Edits to a minibinder against a transposase IS200-like domain

The binder covers a largely helical surface of a transposase IS200-like domain-containing protein from Eubacteriales. This surface combines aromatic and aliphatic side chains with several basic residues and a few acidic ones.

Target sequence: MLLDLPQRKLQRLKNYDYSQNGAYFVTICTQKQLQLFGKIENKILVLNNAGRMVLDKFAQIPEFYPNISVDKFVVMPNHLHAILMIQRIRTAQGPFPTMQLSDYIHRFKVLTTKLYIEGVRKDSYPPFDKKVWQKSYHDHIIRNEVEYRKIWEYIAINPLKWELDKYYSE

Starting binder, 80 residues: MKKTKGQKILEKFFKENGITYEDLVESGLLKEMAKELIKFSDEKDEEKYYKEFNEGSAALAILLFKEEEEFKKLVEKIKQ

The predicted pose of the binder on its target:
């Protein structure tokens, strides 16, 4: 098995209630798929300052918002892939809406756009064309452990398979 | 009990300024922070954006704006 999941993560996956909680594979792309975050040289991902900012802020989402974990993710030159696990809270009145997937993604885009603009003004980040991110994002509901493992592996090997990636550009 | 980065940011800010989260809401400063951040998004409905502006959003906004003189002045008005 190529999959190298830590034992604690495997245990958590077995206990995760996919019917009541959310598990999502998300892809967030730069506007016009511009390679804003770095490059891949000799199959090695090399993030620039903007890519490191995006990586740091995506990893920090659970530090600011409740009921979410960021499991596996990668920042590619022109997009980000991630697994997001969202727990629902139930009250005496039944399930109540908390932040939806779109809320977490939207706030991440706002935060990183503001920081990106500051970085361009300091000549630390490459300039972008009108917008950093595309308006939408791609998501796929992860329904079980088998599907989770396939996606986790896909994300883990994504830098090695960059030229085969549908987001590839020269 | 381990606190999140956002909780630590809020607690430090409130302690340093002698204010509460309710003070941010009632003064309108929380709404002004949301109004400034929406400028970096495709969302144009300020009321919708503010309705979803929670404590995590507030912590991030404070982190982003805390060194700005205009923000500091608004905080001082709340304390009075």
């Amino acid at each position: 098995m190529l999959l190298d999941l830590p034992q604690r993560k495997l245990q958590r996956l077995k206990n995760y209630d996919y019917s009541q909680n959310g598990a999502y594979f998300v892809t967030i792309c730069t506007q016009k798929q511009l390679q804003l975050f770095g490059k891949i040289e000799n199959k090695i991902l090399v993030l620039n300052n903007a890519g490191r900012m995006v990586l740091d802020k995506f990893a920090q989402i659970p530090e600011f918002y409740p009921n979410i974990s960021v499991d596996k993710f990668v920042v590619m030159p022109n997009h980000l892939h991630a697994i997001l696990m969202i727990q629902r809270i139930r009250t005496a009145q039944g399930p109540f809406p908390t932040m939806q997937l779109s809320d977490y993604i939207h706030r991440f885009k706002v935060l990183t756009t503001k920081l990106y603009i500051e970085g361009v003004r300091k000549d630390s980040y490459p300039p972008f064309d009108k917008k950093v991110w595309q308006k939408s994002y791609h998501d796929h509901i992860i329904r079980n452990e088998v599907e989770y493992r396939k996606i986790w592996e896909y994300i883990a090997i994504n830098p090695l398979k960059w030229e085969l990636d549908k987001y590839y550009s020269e | 009990m381990k606190k999140t980065k956002g909780q630590k940011i809020l607690e430090k800010f409130f302690k340093e300024n002698g204010i509460t989260y309710e003070d941010l809401v009632e003064s309108g400063l929380l709404k002004e922070m949301a109004k400034e951040l929406i400028k970096f998004s495709d969302e144009k409905d300020e009321e919708k954006y503010y309705k979803e502006f929670n404590e995590g959003s507030a912590a991030l906004a404070i982190l982003l704006f805390k060194e700005e003189e205009e923000f500091k002045k608004l905080v001082e008005k709340i304390k009075q």

In the starting design, binder helices 1 and 5 meet around target F64, helix 3 lies along the target helix bearing V110 and K114, and helix 4 approaches target H106 and R107. All structures and outcomes here are computed by prediction, and none is measured in an assay. Each variant is made from the incumbent, the best design so far, and compared with it.

1. G56Y places a large aromatic side chain in binder helix 5, where the glycine only grazes target F64 and Y65. The edit is predicted to be severely damaging and is not kept. The variant has no reliable bound structure, probably because a tyrosine cannot fit where the helix passes so close to the target.

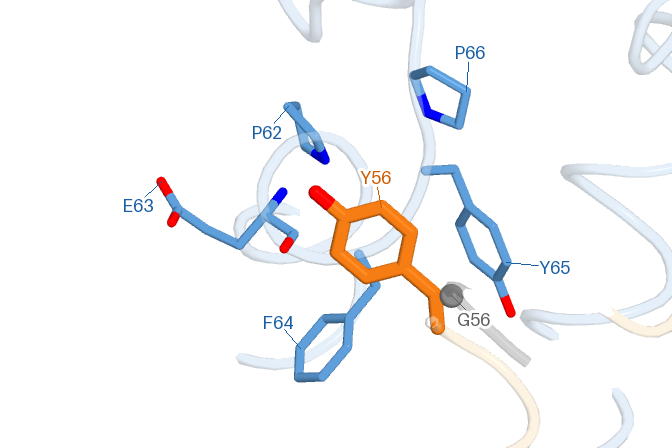
Binder edit G56Y, overlaid on the incumbent's pose near target F64 and Y65, with the old side chain gray, the new one orange and target residues blue. Here and below, any dashes link polar atoms that lie close in one sampled model; only those that persist from model to model count as bonds in the text.

2. L60G removes a helix 5 side chain that rests against target F64, Y65 and L111. This variant ranks far lower and is dropped. Its placement on the target is uncertain. Glycine would leave a hydrophobic pocket unfilled and may also loosen the helix.

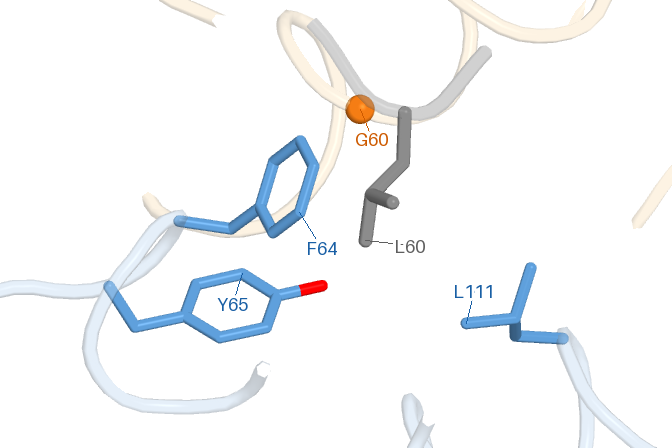
Binder edit L60G, overlaid on the incumbent's pose beside target F64, Y65 and L111.

3. F65Q replaces a binder ring that lies against target K114. The modelled interaction gets much weaker, so the starting design remains the incumbent. No dependable pose emerges. A polar amide is plausibly a poor substitute for a nonpolar group beside the hydrocarbon stem of the lysine.

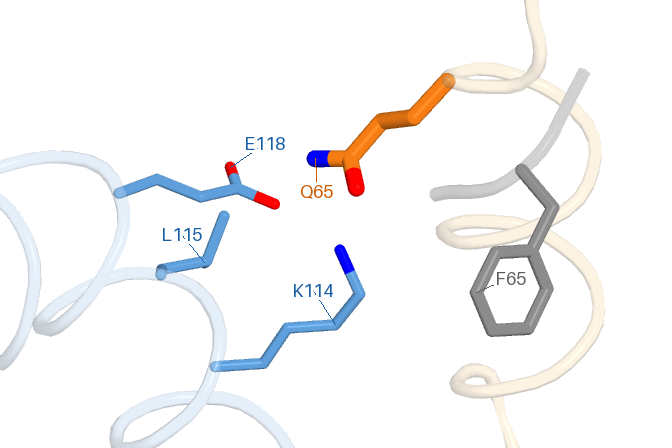
Binder edit F65Q, overlaid on the incumbent's pose near target K114, L115 and E118.

4. K5N shortens a lysine in binder helix 1 that lies across target E63 and F64. The variant ranks far below the incumbent and is discarded. It cannot be placed with confidence, perhaps because asparagine is too short and polar to cover those two residues.

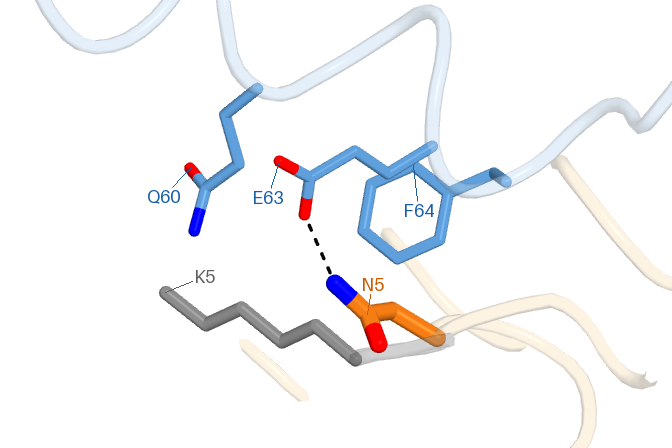
Binder edit K5N, with target Q60, E63 and F64.

5. Y49T alters binder helix 4, where the tyrosine leans on target H106. The edit is predicted to be damaging, and the tyrosine stays. The bound arrangement is again uncertain, but a small, branched threonine is unlikely to replace the broad face of the ring.

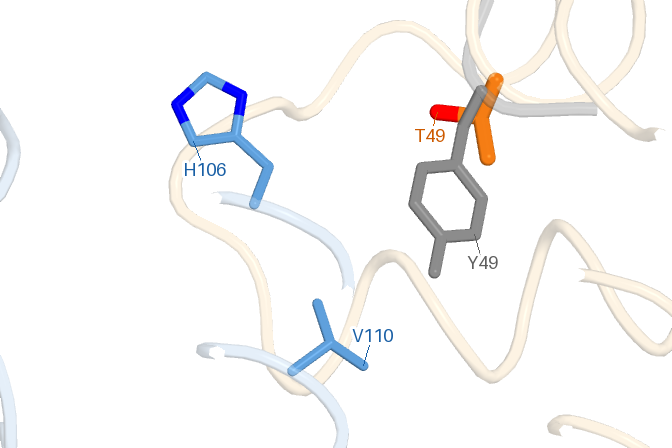
Binder edit Y49T, with target H106 and V110.

6. E43Q neutralizes a binder loop residue that has no consistent contact with the target. The variant ranks higher and becomes the incumbent. Q43 only brushes target H106, but nearby binder S41 gains a hydrogen bond to that histidine, and binder E55 meets target F96. The benefit may be indirect, with the loop settling differently once the charge is gone.

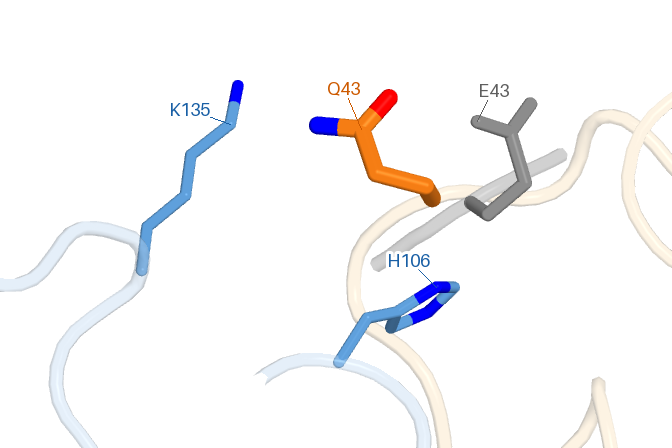
Binder edit E43Q, with target H106 and K135.

7. S57D introduces an acid in binder helix 5, where the serine hydrogen-bonds to target R107. The modelled interaction gets much stronger, and the edit is carried forward with E43Q. D57 forms a salt bridge with R107 and a hydrogen bond with target Y65, and sits snugly against both, while the contact between binder E55 and target F96 disappears. The likely reason for the gain is that one short carboxylate both complements the arginine's charge and accepts a bond from the tyrosine.

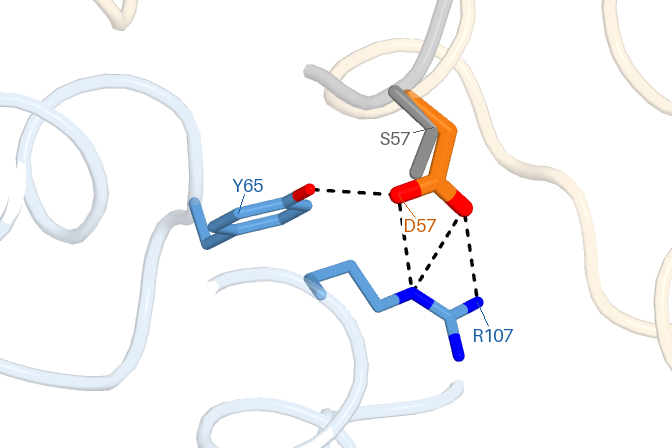
Binder edit S57D, with target Y65 and R107.

8. E52T changes a helix 4 glutamate that makes a backbone hydrogen bond to target R107 and lies near the like-charged target D103. The edit is predicted to be advantageous, giving a new incumbent, E43Q+S57D+E52T. T52 keeps the backbone bond and adds another hydrogen bond to R107, which binder Y49 now also touches. Farther away, binder L64 leaves target L115, and binder E68 loses both a salt bridge with target K114 and an unfavorable approach to target E118. Relief of repulsion at D103 and closer engagement of R107 probably account for the improvement.

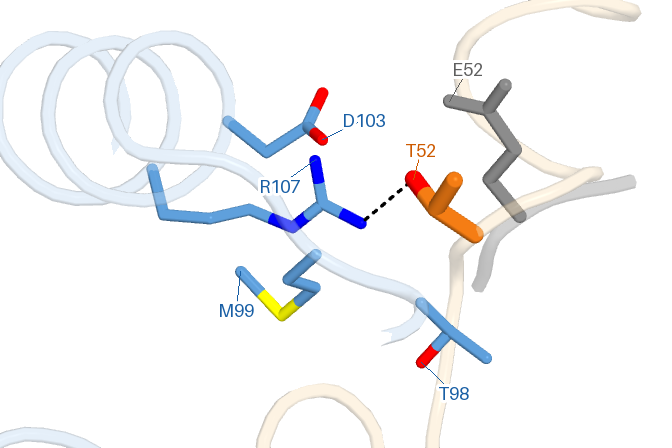
Binder edit E52T, with target T98, M99, D103 and R107.

9. Y49E puts an acid in place of the binder tyrosine, which now spans target H106 and R107. The variant ranks far lower and is set aside. E49 touches and hydrogen-bonds to H106 but gives up R107, and binder S41 no longer nestles against H106. New contacts from binder Y21, N54 and E55 to target F96 do not compensate. As with threonine, the loss of the broad ring is a likely cause.

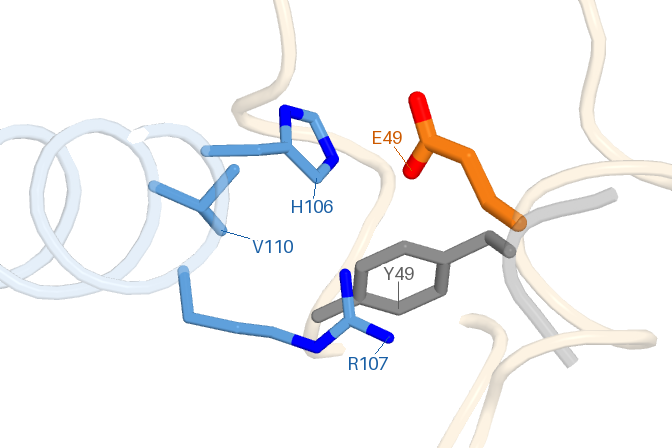
Binder edit Y49E, with target H106, R107 and V110.

10. K5Y replaces the helix 1 lysine, which covers target E63 and F64 and makes backbone hydrogen bonds with E63. The edit is predicted to be tolerated, with no clear gain, so the incumbent stands. Y5 covers the same pair and keeps a backbone bond to E63, though the backbone-to-backbone one is lost. Taken with K5N, this suggests that reach and packing surface matter more here than positive charge.

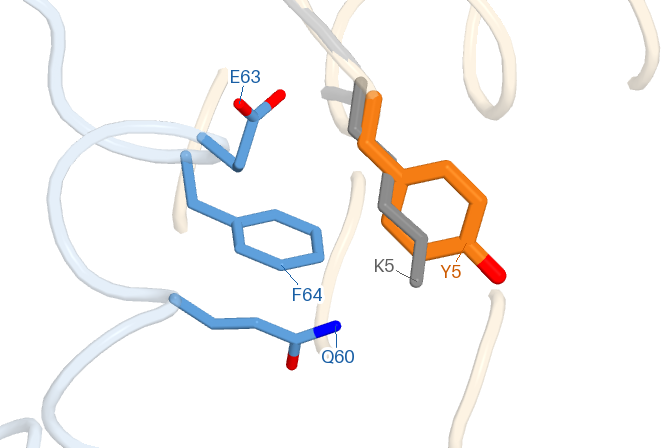
Binder edit K5Y, with target Q60, E63 and F64.

11. F65L exchanges the binder ring beside target K114 for an aliphatic group. The ranking is essentially unchanged, and the edit is not adopted. L65 makes only marginal contact with K114, while binder L64 regains target L115 and binder L37 loses target V110. Since leucine serves where glutamine does not, nonpolar character appears more important than aromaticity.

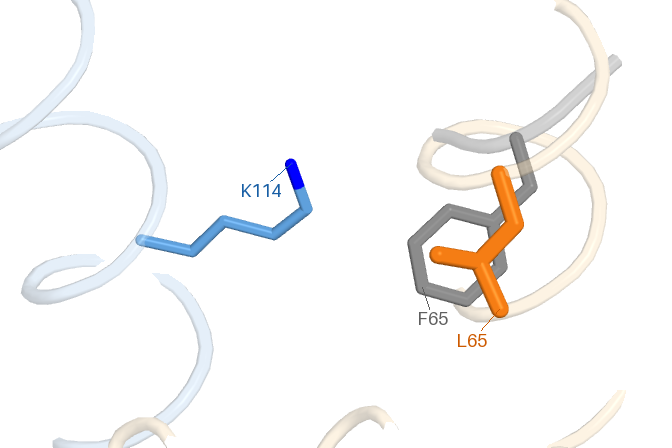
Binder edit F65L, with target K114.

12. F53L alters a binder loop residue that only skims target R107. The modelled interaction stays about as strong, and the incumbent is retained. L53 is similarly peripheral. Binder L37 gains contact with target K114 and binder K48 forms a salt bridge with target D103, but binder D57 fits less closely against R107. These shifts may offset one another.

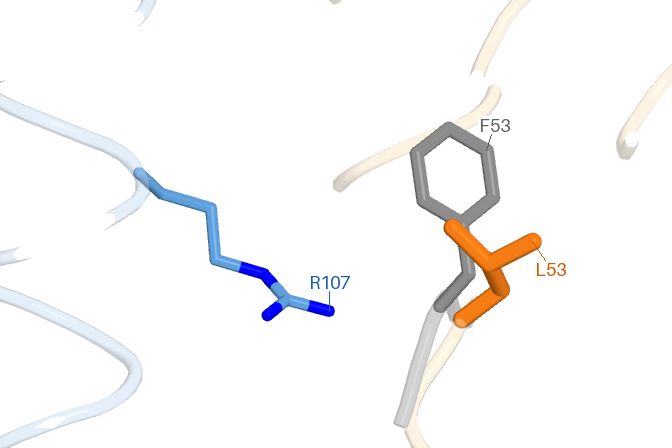
Binder edit F53L, with target R107.

13. Y49I substitutes a branched hydrophobic residue for the binder tyrosine that lies over target H106 and R107. The edit is predicted to be strongly damaging and is rejected. I49 reaches only H106, and a new contact between binder E55 and target F96 does not make up the difference. Threonine, glutamate and isoleucine all rank below tyrosine, suggesting that the position needs the size and flat shape of the ring, which hydrophobicity alone does not supply.

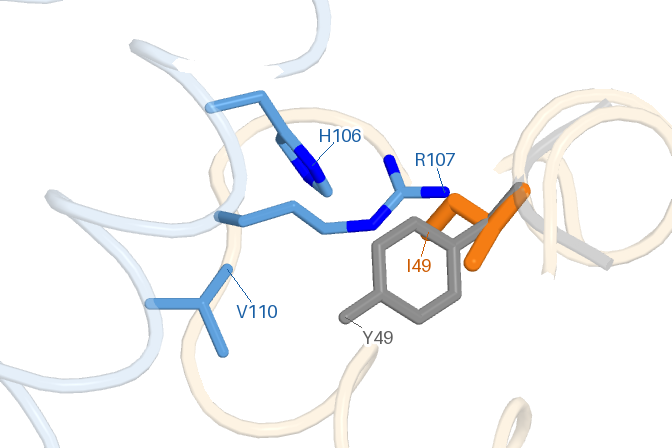
Binder edit Y49I, with target H106, R107 and V110.

14. L60F enlarges the helix 5 leucine, which in the incumbent contacts target F64 and Y65. The variant ranks lower, so leucine is kept. F60 touches both residues and also target L111, while binder L64 regains target L115 and binder E68 regains its salt bridge with target K114. The added contacts do not explain the decline. Together with L60G, the result suggests a pocket sized for leucine, which a rigid ring may strain.

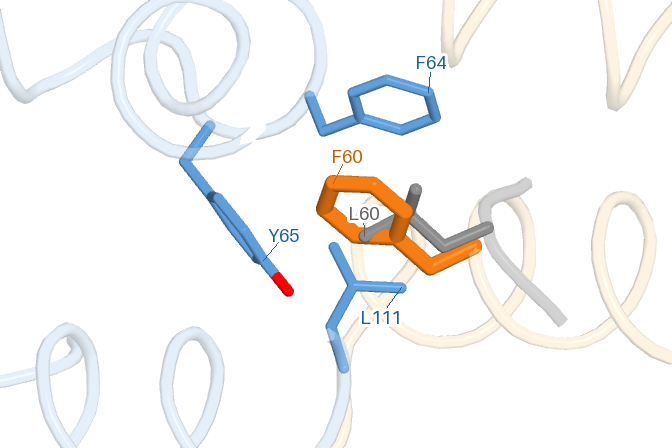
Binder edit L60F, with target F64, Y65 and L111.

15. F53E puts a charge at the binder loop position that lightly touches target R107. The modelled interaction gets much weaker, and the incumbent is unchanged. E53 has no stable target contact. Binder T52 loses its backbone bond to R107, and binder N54 and D57 no longer rest against target Y65. Gains elsewhere, including hydrogen bonds from binder K5 to target Q60 and from binder Y49 to R107, are insufficient. Because leucine is tolerated here, a hydrophobic residue probably supports the loop that positions these neighbors.

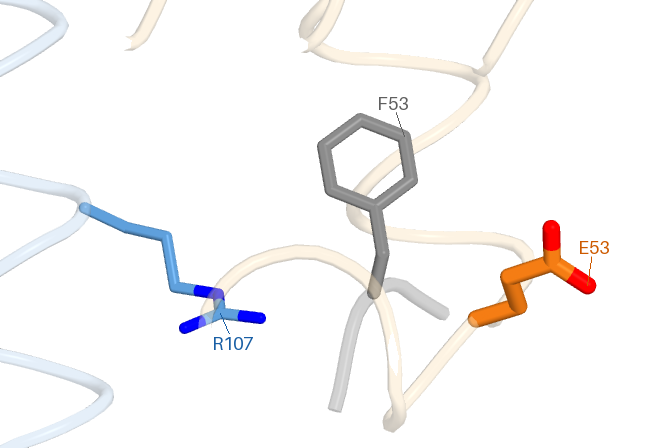
Binder edit F53E, with target R107.

The best design overall is variant 8, E43Q+S57D+E52T. It ranks far above the starting design, and its interface is predicted with confidence.

Final binder: MKKTKGQKILEKFFKENGITYEDLVESGLLKEMAKELIKFSDQKDEEKYYKTFNEGDAALAILLFKEEEEFKKLVEKIKQ

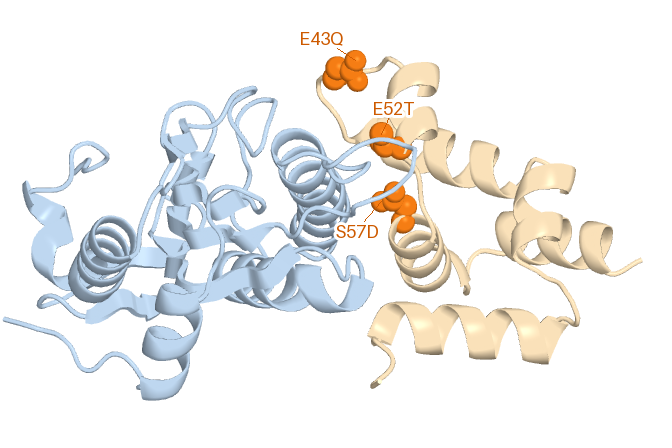
The final complex, with the target pale blue, the binder pale orange and the side chains changed by E43Q, E52T and S57D as orange spheres.

Against this target, the predictions favor a closely fitted hydrophobic patch next to a polar network centered on R107. Around target F64 and Y65, they favor leucine at binder position 60, glycine over a bulky residue at 56, and a long or large side chain, lysine or tyrosine, at 5. Around target R107, they favor aspartate at binder 57, which also engages Y65, threonine at 52, and tyrosine at 49, which also covers H106. Binder positions 53 and 65 do best with a nonpolar residue, either phenylalanine or leucine, and loop position 43 prefers neutral glutamine to glutamate. Binder I9, L37, F40, A59 and L64 supply further hydrophobic contact and D42 pairs with target K131, although none of these is tested by an edit.

The predictions disfavor crowding binder position 56, emptying or enlarging 60, shortening 5, removing the ring at 49, and placing polar residues at 53 or 65. They also disfavor adding acids merely because R107 is near: aspartate helps at 57, where it forms a salt bridge, but glutamate is the poorer choice at 49, 52 and 53.